# Reading a minibinder interface with a uracil-DNA glycosylase

Our target is a bacterial type-4 uracil-DNA glycosylase.

Target sequence: MPDAAAFVPSDANLDELHDAARRCHGCELYRPATQTVFGEGPEDAEIVLVGEQPGDQEDRQGHPFVGPAGRLLDRALDEAGIDRERVYVTNAVKHFKFTERGKRRIHQQPGRTEIVACAPWFEAELAAVRPRLVVCLGSIAAKALLGQSFRVTVDRGRFLSVREFQVLATVHPSAVLRAPDRDAAYAGFLADLKTARSMFPSPTTG

Starting binder: SKKTLKQLLDIVYDNDNGEGKEAFVKAIKARAKKYGVDVSKVNFSNEDEHADFMNKHKDVFKKVDF

In silico complex, binder last:
Amino acid sequence: MPDAAAFVPSDANLDELHDAARRCHGCELYRPATQTVFGEGPEDAEIVLVGEQPGDQEDRQGHPFVGPAGRLLDRALDEAGIDRERVYVTNAVKHFKFTERGKRRIHQQPGRTEIVACAPWFEAELAAVRPRLVVCLGSIAAKALLGQSFRVTVDRGRFLSVREFQVLATVHPSAVLRAPDRDAAYAGFLADLKTARSMFPSPTTG
Amino acid sequence: SKKTLKQLLDIVYDNDNGEGKEAFVKAIKARAKKYGVDVSKVNFSNEDEHADFMNKHKDVFKKVDF
Repeated sequence: MPDAAAFVPSDANLDELHDAARRCHGCELYRPATQTVFGEGPEDAEIVLVGEQPGDQEDRQGHPFVGPAGRLLDRALDEAGIDRERVYVTNAVKHFKFTERGKRRIHQQPGRTEIVACAPWFEAELAAVRPRLVVCLGSIAAKALLGQSFRVTVDRGRFLSVREFQVLATVHPSAVLRAPDRDAAYAGFLADLKTARSMFPSPTTG
Repeated sequence: SKKTLKQLLDIVYDNDNGEGKEAFVKAIKARAKKYGVDVSKVNFSNEDEHADFMNKHKDVFKKVDF
């Protein structure tokens, strides 16, 4: 089964990657999705935020993290002193996976096959940006980068030396929105982002 | 053995296979029913509706399962 590697141009900058990703057939998710939703942000970003996949709003608008989870993320970034315009924001999977019930599109979690097939895009984004820190938003992103045995509840909010960058995992902002105690879940999410911010004492990162 | 709401939330945080999410929603509905909260008009597959429901009924759900 093909993966995204055949569609990733060599030695590409983010604009070239974004353009090429529009035509990716590396897994089956492109067929029902409206469009590819690629990462956004400056190529010189020191922080990459990586989530799971586009949701319904992201799929319609063509931008990552523009729905309710994205608004919660924006609030938490602001309160943590991280300027979203200065970070690169992306997802492990670039196409919305869903089933239909009537007129509604019901989010479906990507499987291992889709995650592995799409990974060449995320690797290309990392190669182009060369961040100092990657923040994984949720277990899908964390396991894609740190391995399938990784547990967010055990190691969230800790810096891990993985490759040429640090990794910090936290919960996905959509899980904060649906937590039984949202105030406590948000406080924990914000604390993790403040830890991420603390790696960069200069105000130019956030 | 029956999982608490906190245990199900931890599964959602650590496990993105969908089954954890379905079990979590089922437990949310069961807790709501126990306290007389109507869930019949809430589409828990819709992120906004789910989030709004949890916020509106936060007093029912803040109590940690034992």

Every structure here, and every effect on binding, is a computer prediction rather than a measurement.

## The binder's helices and the target surface around R178

We begin with three mutations in the binder: L to M at position 5, M to Q at position 54 and K to M at position 62. Predicted affinity falls sharply. In the parent, meaning the best design so far, L5 in helix 1 rests against target P180. From helix 3, M54 lies against target R178 and P180, and K62 meets target D181. The variant cannot be placed reliably on the target. Losing nonpolar cover around P180 is a plausible cause, but we cannot single out any one mutation.

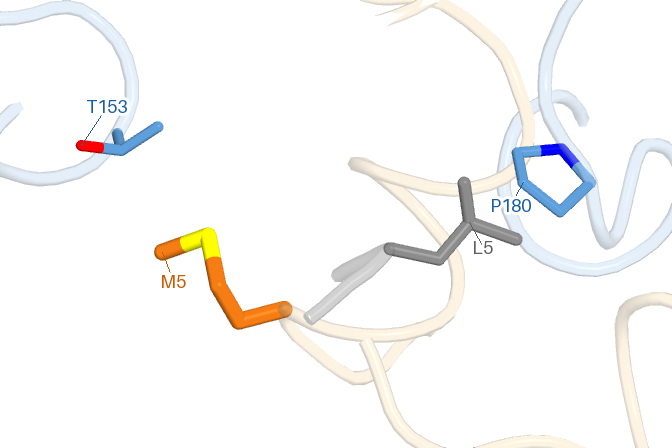
L to M at position 5, overlaid on the parent's pose, with the old side chain in gray, the new one in orange, and target residues T153 and P180 in blue. Each close-up shows one of several predicted models, with close polar atoms joined by dashes; the text follows the consensus of the predictions, so the two can differ.

Now take N to G at position 15, at the end of helix 1. The modelled interaction is essentially unchanged. N15 only grazes target Q109 and S139. The glycine makes a backbone hydrogen bond to S139, while binder D16 and N17 lose theirs to Q109. Gain and loss may roughly cancel, and we keep the parent.

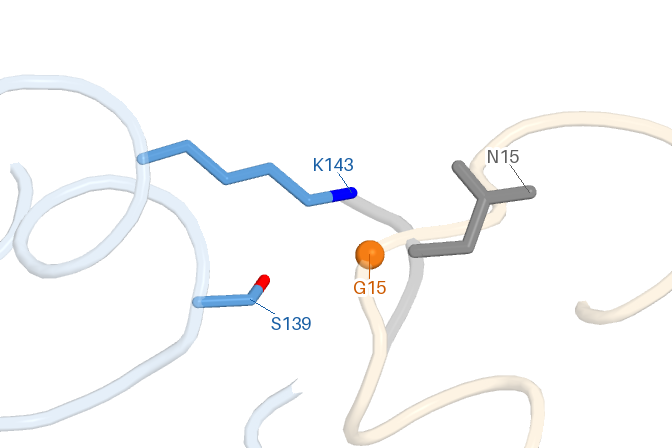
N to G at position 15, beside target S139 and K143.

Over in helix 3, we have H to I at position 50, and the modelled interface deteriorates badly. H50 leans against target R178; with isoleucine, no dependable binding arrangement emerges. A flat, polar ring can lie along an arginine side chain, and a branched hydrocarbon may be a poor substitute.

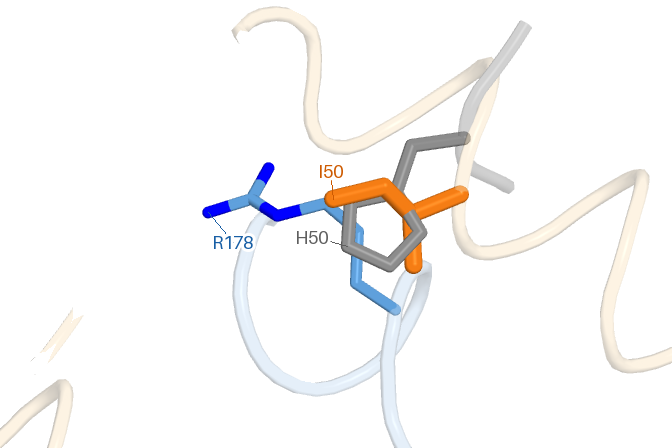
H to I at position 50, overlaid on the parent's pose next to target R178.

The next variant combines D to P at position 14, A to I at position 51 and F to Y at position 66. Predicted affinity stays about level. That may surprise you, because D14, in helix 1, forms a salt bridge with target R151 and hydrogen bonds with target K143, V152 and T153, and proline holds none of them. In helix 3, I51 still touches target L177 but lacks the alanine's backbone hydrogen bond to target R182. Position 66, at the binder's tail, makes no lasting contact either way.

The binder also shifts on the target. Its L5 reaches target K143, its I28 meets target P180, and its H50 hydrogen-bonds to the backbone of target R178, while contacts from its Y13, D16 and N17 are lost. The new placement may offset the losses, so we cannot call each mutation harmless. The parent stays.

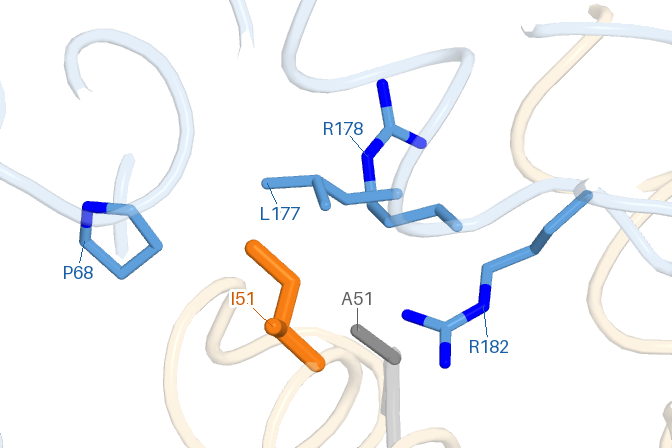
A to I at position 51, among target P68, L177, R178 and R182.

What about E to R at position 47? The modelled interaction gets much weaker. E47, in helix 3, forms a salt bridge with target R178, and the variant has no trustworthy docked position. The likely reason is electrostatic: an attraction is replaced by one positive charge facing another.

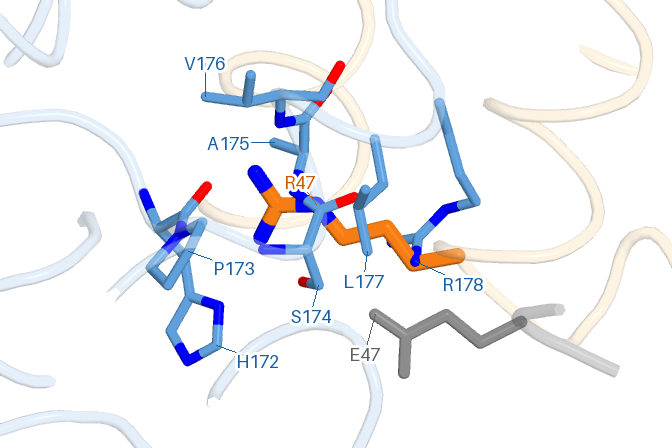
E to R at position 47, overlaid on the parent's pose beside the target stretch from H172 to R178.

## Helix 1 and the target patch around T153

Consider Y to L at position 13. Predicted affinity rises, and this variant becomes the parent. The tyrosine sits against target T153, V171 and A175. Leucine keeps T153 and V171, and its backbone gains a hydrogen bond to target S139. Perhaps the smaller nonpolar side chain lets the helix settle more comfortably.

The effects reach further, too. Binder E47 now lies against target R178, and binder K62 forms a salt bridge with target D183, although binder S45 and D48 let go of target I106 and P68, respectively.

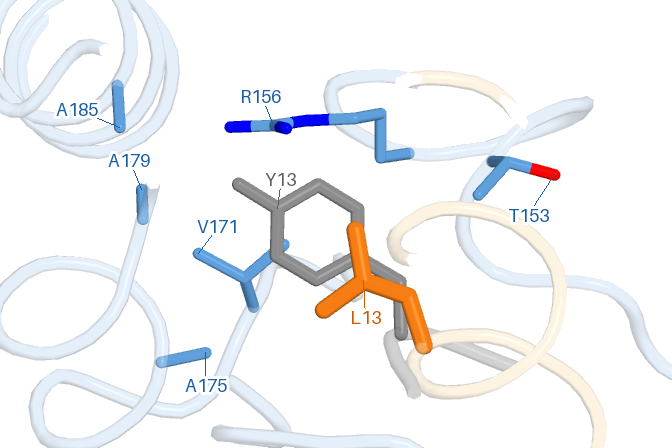
Y to L at position 13, with target residues including T153, V171 and A175.

With L13 in place, we move next door for D to Y at position 14. Here predicted affinity drops steeply. The aspartate pairs with target R151 and hydrogen-bonds to the backbone of target V152 and T153, whereas the tyrosine variant finds no convincing fit. Remember that proline also gave up these bonds, in a combination that broke even. So lost bonds may be only part of the story, and the bulky ring may also be hard to accommodate.

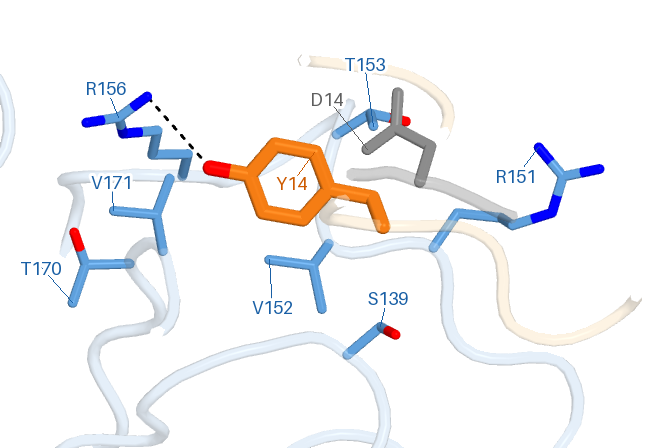
D to Y at position 14, with target residues including R151, V152 and T153.

Next comes L to D at position 13. The modelled interface deteriorates. The backbone hydrogen bond to target S139 survives, and the aspartate even gains a salt bridge with target R178, but it gives up the contacts with target T153 and V171. Among other rearrangements, binder M54 leaves target P180. Since tyrosine and leucine both cover T153 and V171, I would infer that nonpolar contact here is worth more than an added charge pair.

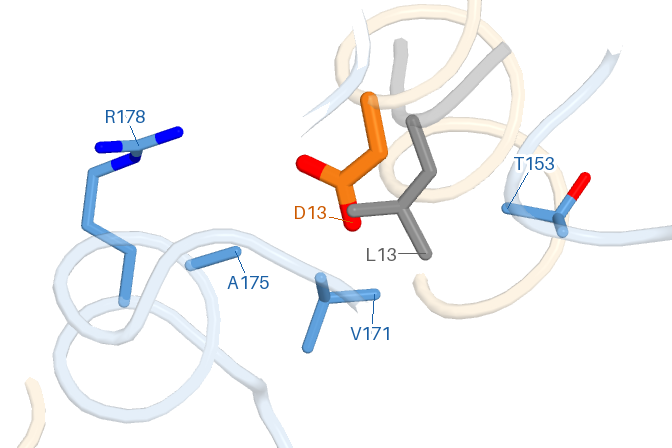
L to D at position 13, near target T153, V171, A175 and R178.

## Helix 3 and the end of helix 1

Our next mutation is E to R at position 49, which makes the modelled interaction far weaker. In the parent, this helix 3 glutamate forms a salt bridge with target R104. With arginine, the binder's placement becomes uncertain. As at position 47, charge repulsion is the natural suspect.

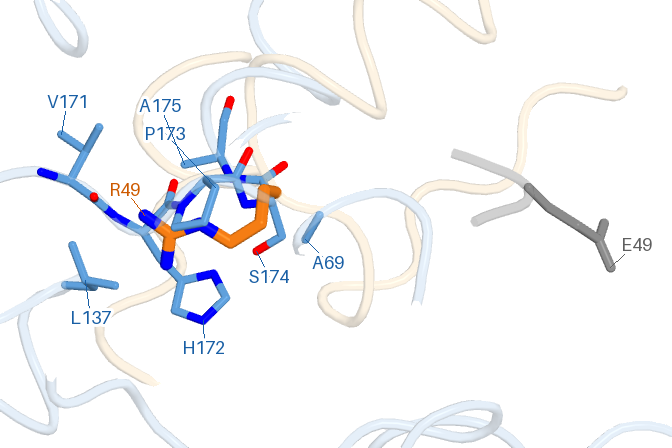
E to R at position 49, overlaid on the parent's pose, with target A69, L137 and V171 through A175.

Now we see A to I at position 51 on its own. Predicted affinity falls. Once again isoleucine keeps target L177 and loses the backbone hydrogen bond to target R182. Binder N55 picks up a hydrogen bond to R182, but binder E47 and M54 lose their close fit against target R178 and P180, respectively. A small residue probably lets helix 3 sit closer. In the earlier combination, the other mutations or the shifted pose may have masked that cost.

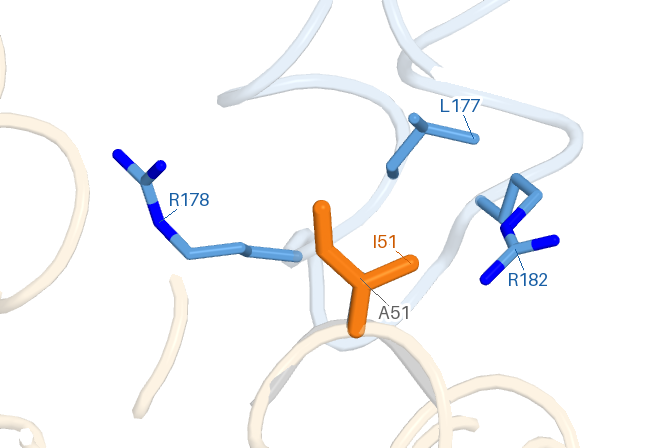
A to I at position 51, beside target L177, R178 and R182.

In the loop just past helix 1, take D to F at position 16. The modelled interaction gets weaker. In this parent, D16 only brushes target Q109, S139 and I140. Phenylalanine does settle against Q109, but binder K21 ends up near the like charge of target R178, and binder K62 loses touch with target D181. The ring may buy its local contact at the expense of the wider fit.

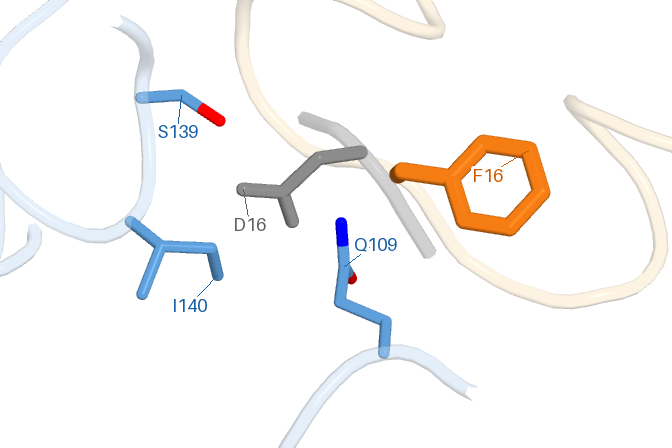
D to F at position 16, near target Q109, S139 and I140.

Back in helix 3, we try E to S at position 49, and predicted affinity declines. Serine is short and uncharged, so the salt bridge with target R104 disappears, with no stable contact in its place. Compare this with arginine: removing the negative charge costs something, and reversing it costs much more. That is the order you would expect if the charge pair matters.

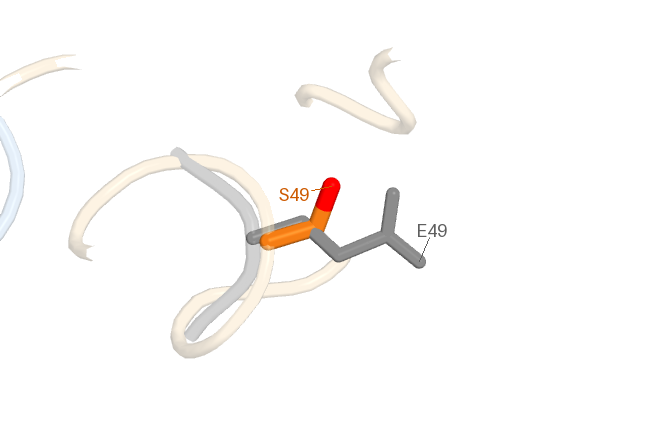
E to S at position 49, with the parent overlaid on the variant's pose and no target residue near enough to draw.

Here are three mutations together: D to Y at position 14, N to D at position 43 and M to L at position 54. The modelled interface deteriorates severely. In the parent, D14 is bonded into the target segment from R151 to T153, the loop residue N43 skims target R101 and I106, and M54 covers target R178 and P180. The variant gives no reliable complex to inspect. Tyrosine at 14 was very costly alone and could account for this, so we learn little about its companions.

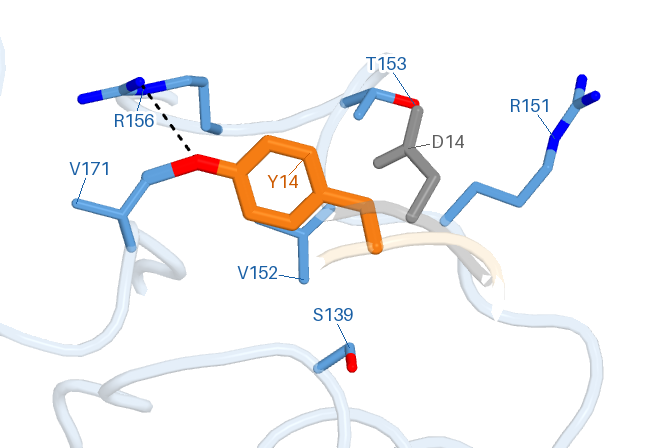
D to Y at position 14 in the combined variant, with target residues including S139, R151, V152 and T153.

Another combination brings D to S at position 10, E to Y at position 49 and H to R at position 50. Predicted affinity plunges. The parent's D10, in helix 1, touches target T153, its E49 pairs with target R104, and its H50 lies against target R178. Where the variant would sit is unclear. It removes acids and adds a base opposite an arginine-rich surface, which is probably unfavorable, though we cannot divide the blame.

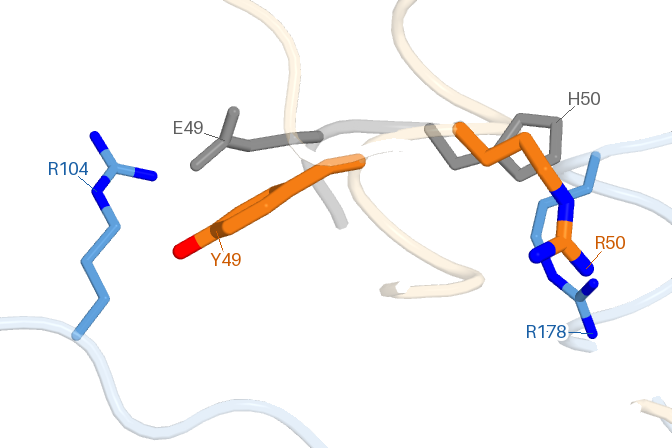
E to Y at position 49 and H to R at position 50, overlaid on the parent's pose with target R104 and R178.

## The binder's loops

Let us look at D to A at position 16. The modelled interface improves, and we carry alanine forward in the new parent. Where the aspartate made only glancing contact, alanine nestles against target I140 and K143. Set beside phenylalanine, this suggests that a compact residue helps the loop approach the target, and that a loosely engaged charge offers little.

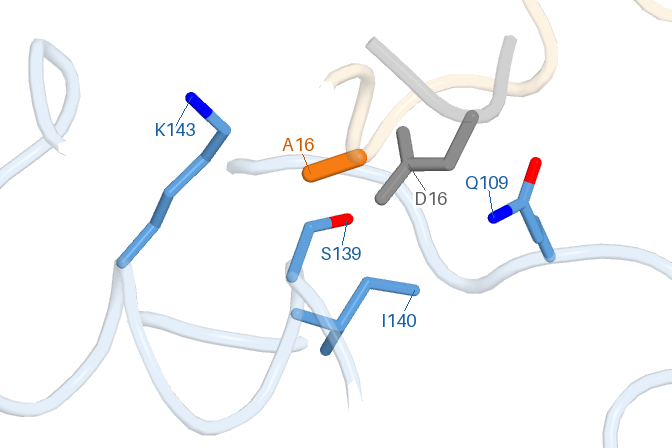
D to A at position 16, with the parent overlaid on the variant's pose near target Q109, S139, I140 and K143.

From that parent come A to D at position 16, N to Y at position 17 and N to D at position 46. The modelled interaction gets stronger, and all three are kept. N17 had hardly reached target Q109; Y17 lies against target A175 and R178. In the loop before helix 3, D46 retains the asparagine's contact with target I106 and adds a salt bridge to target R104.

Notice that aspartate is back at 16. It now fits against target G138, S139 and I140 and hydrogen-bonds to the backbone of the latter two, despite the nearby negative charge of target E52. Binder L9 also gains contact with target P180, while binder N15 and G18 give up backbone hydrogen bonds to target S139 and Q109. The value of D16 seems to depend on how its loop sits, but this variant cannot tell us which mutation earns the gain.

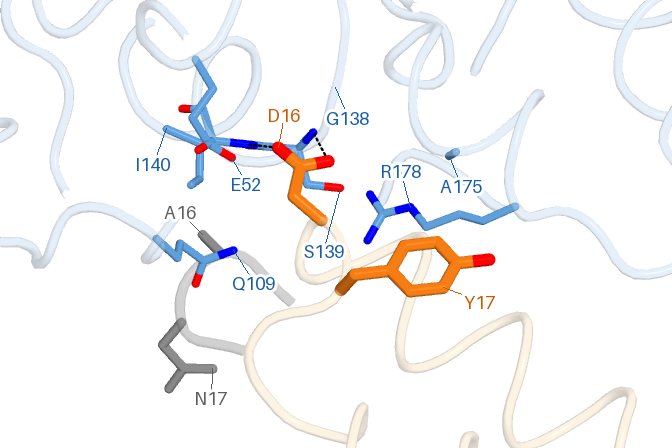
A to D at position 16 and N to Y at position 17, with the parent overlaid on the variant's pose among target residues including E52, S139, I140, A175 and R178.

Now take Y to I at position 17. Predicted affinity falls a long way. Isoleucine touches target Q109 in place of A175 and R178, while binder N15 loses its backbone hydrogen bond to Q109 and binder D16 parts from target G138. The tyrosine ring appears both to reach a surface that isoleucine misses and to help position the loop. We keep Y17.

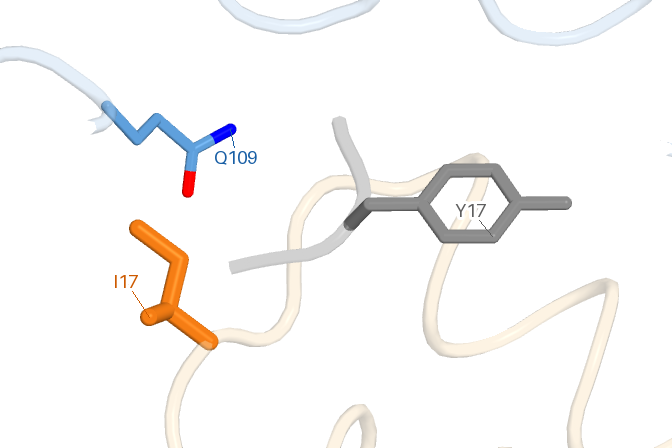
Y to I at position 17, with the parent overlaid on the variant's pose beside target Q109.

## The whole interface

The best design in the series differs from the start by Y to L at position 13, N to Y at position 17 and N to D at position 46, with position 16 back at aspartate. Its predicted affinity is far higher than the starting binder's, and its interface is modelled with confidence.

Final binder: SKKTLKQLLDIVLDNDYGEGKEAFVKAIKARAKKYGVDVSKVNFSDEDEHADFMNKHKDVFKKVDF

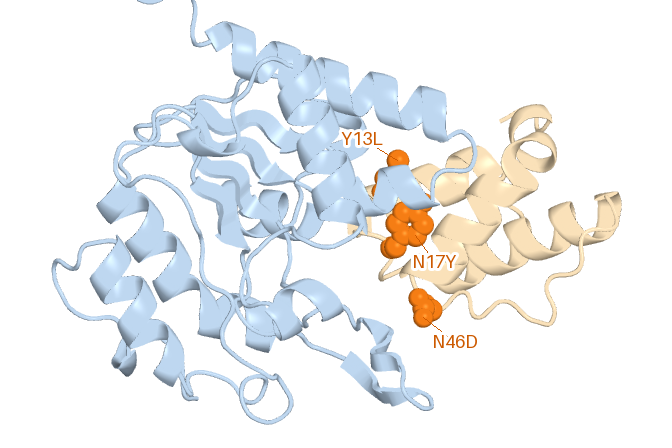
The final complex, with the target in pale blue, the binder in pale orange and the side chains that differ from the start as orange spheres.

So what does this target want from a binder? Along helix 1, the predictions favor a medium-sized nonpolar residue at 13, against target T153 and V171, and aspartate at 14, facing the target segment from R151 to T153. In the following loop, they favor tyrosine at 17, against target A175 and R178, and something compact at 16: alanine, or aspartate when it can reach the target's backbone.

In and around helix 3, they favor acids facing the target's arginines. Binder E47 pairs with target R178. Target R104 pairs with binder E49 in earlier parents, and with D46 and D48 in the final design. Histidine at 50 and a small alanine at 51 suit the target surface around L177 and R178. Binder L9, F24, M54, F61 and F66 give target P180 a nonpolar surround, though none is tested alone.

The predictions argue against positive charge at 47 or 49, an acid at 13, a large ring at 14 or 16, and isoleucine at 17, 50 or 51. They also favor judging each new contact by what it displaces, since even a new salt bridge can come with a weaker modelled interaction.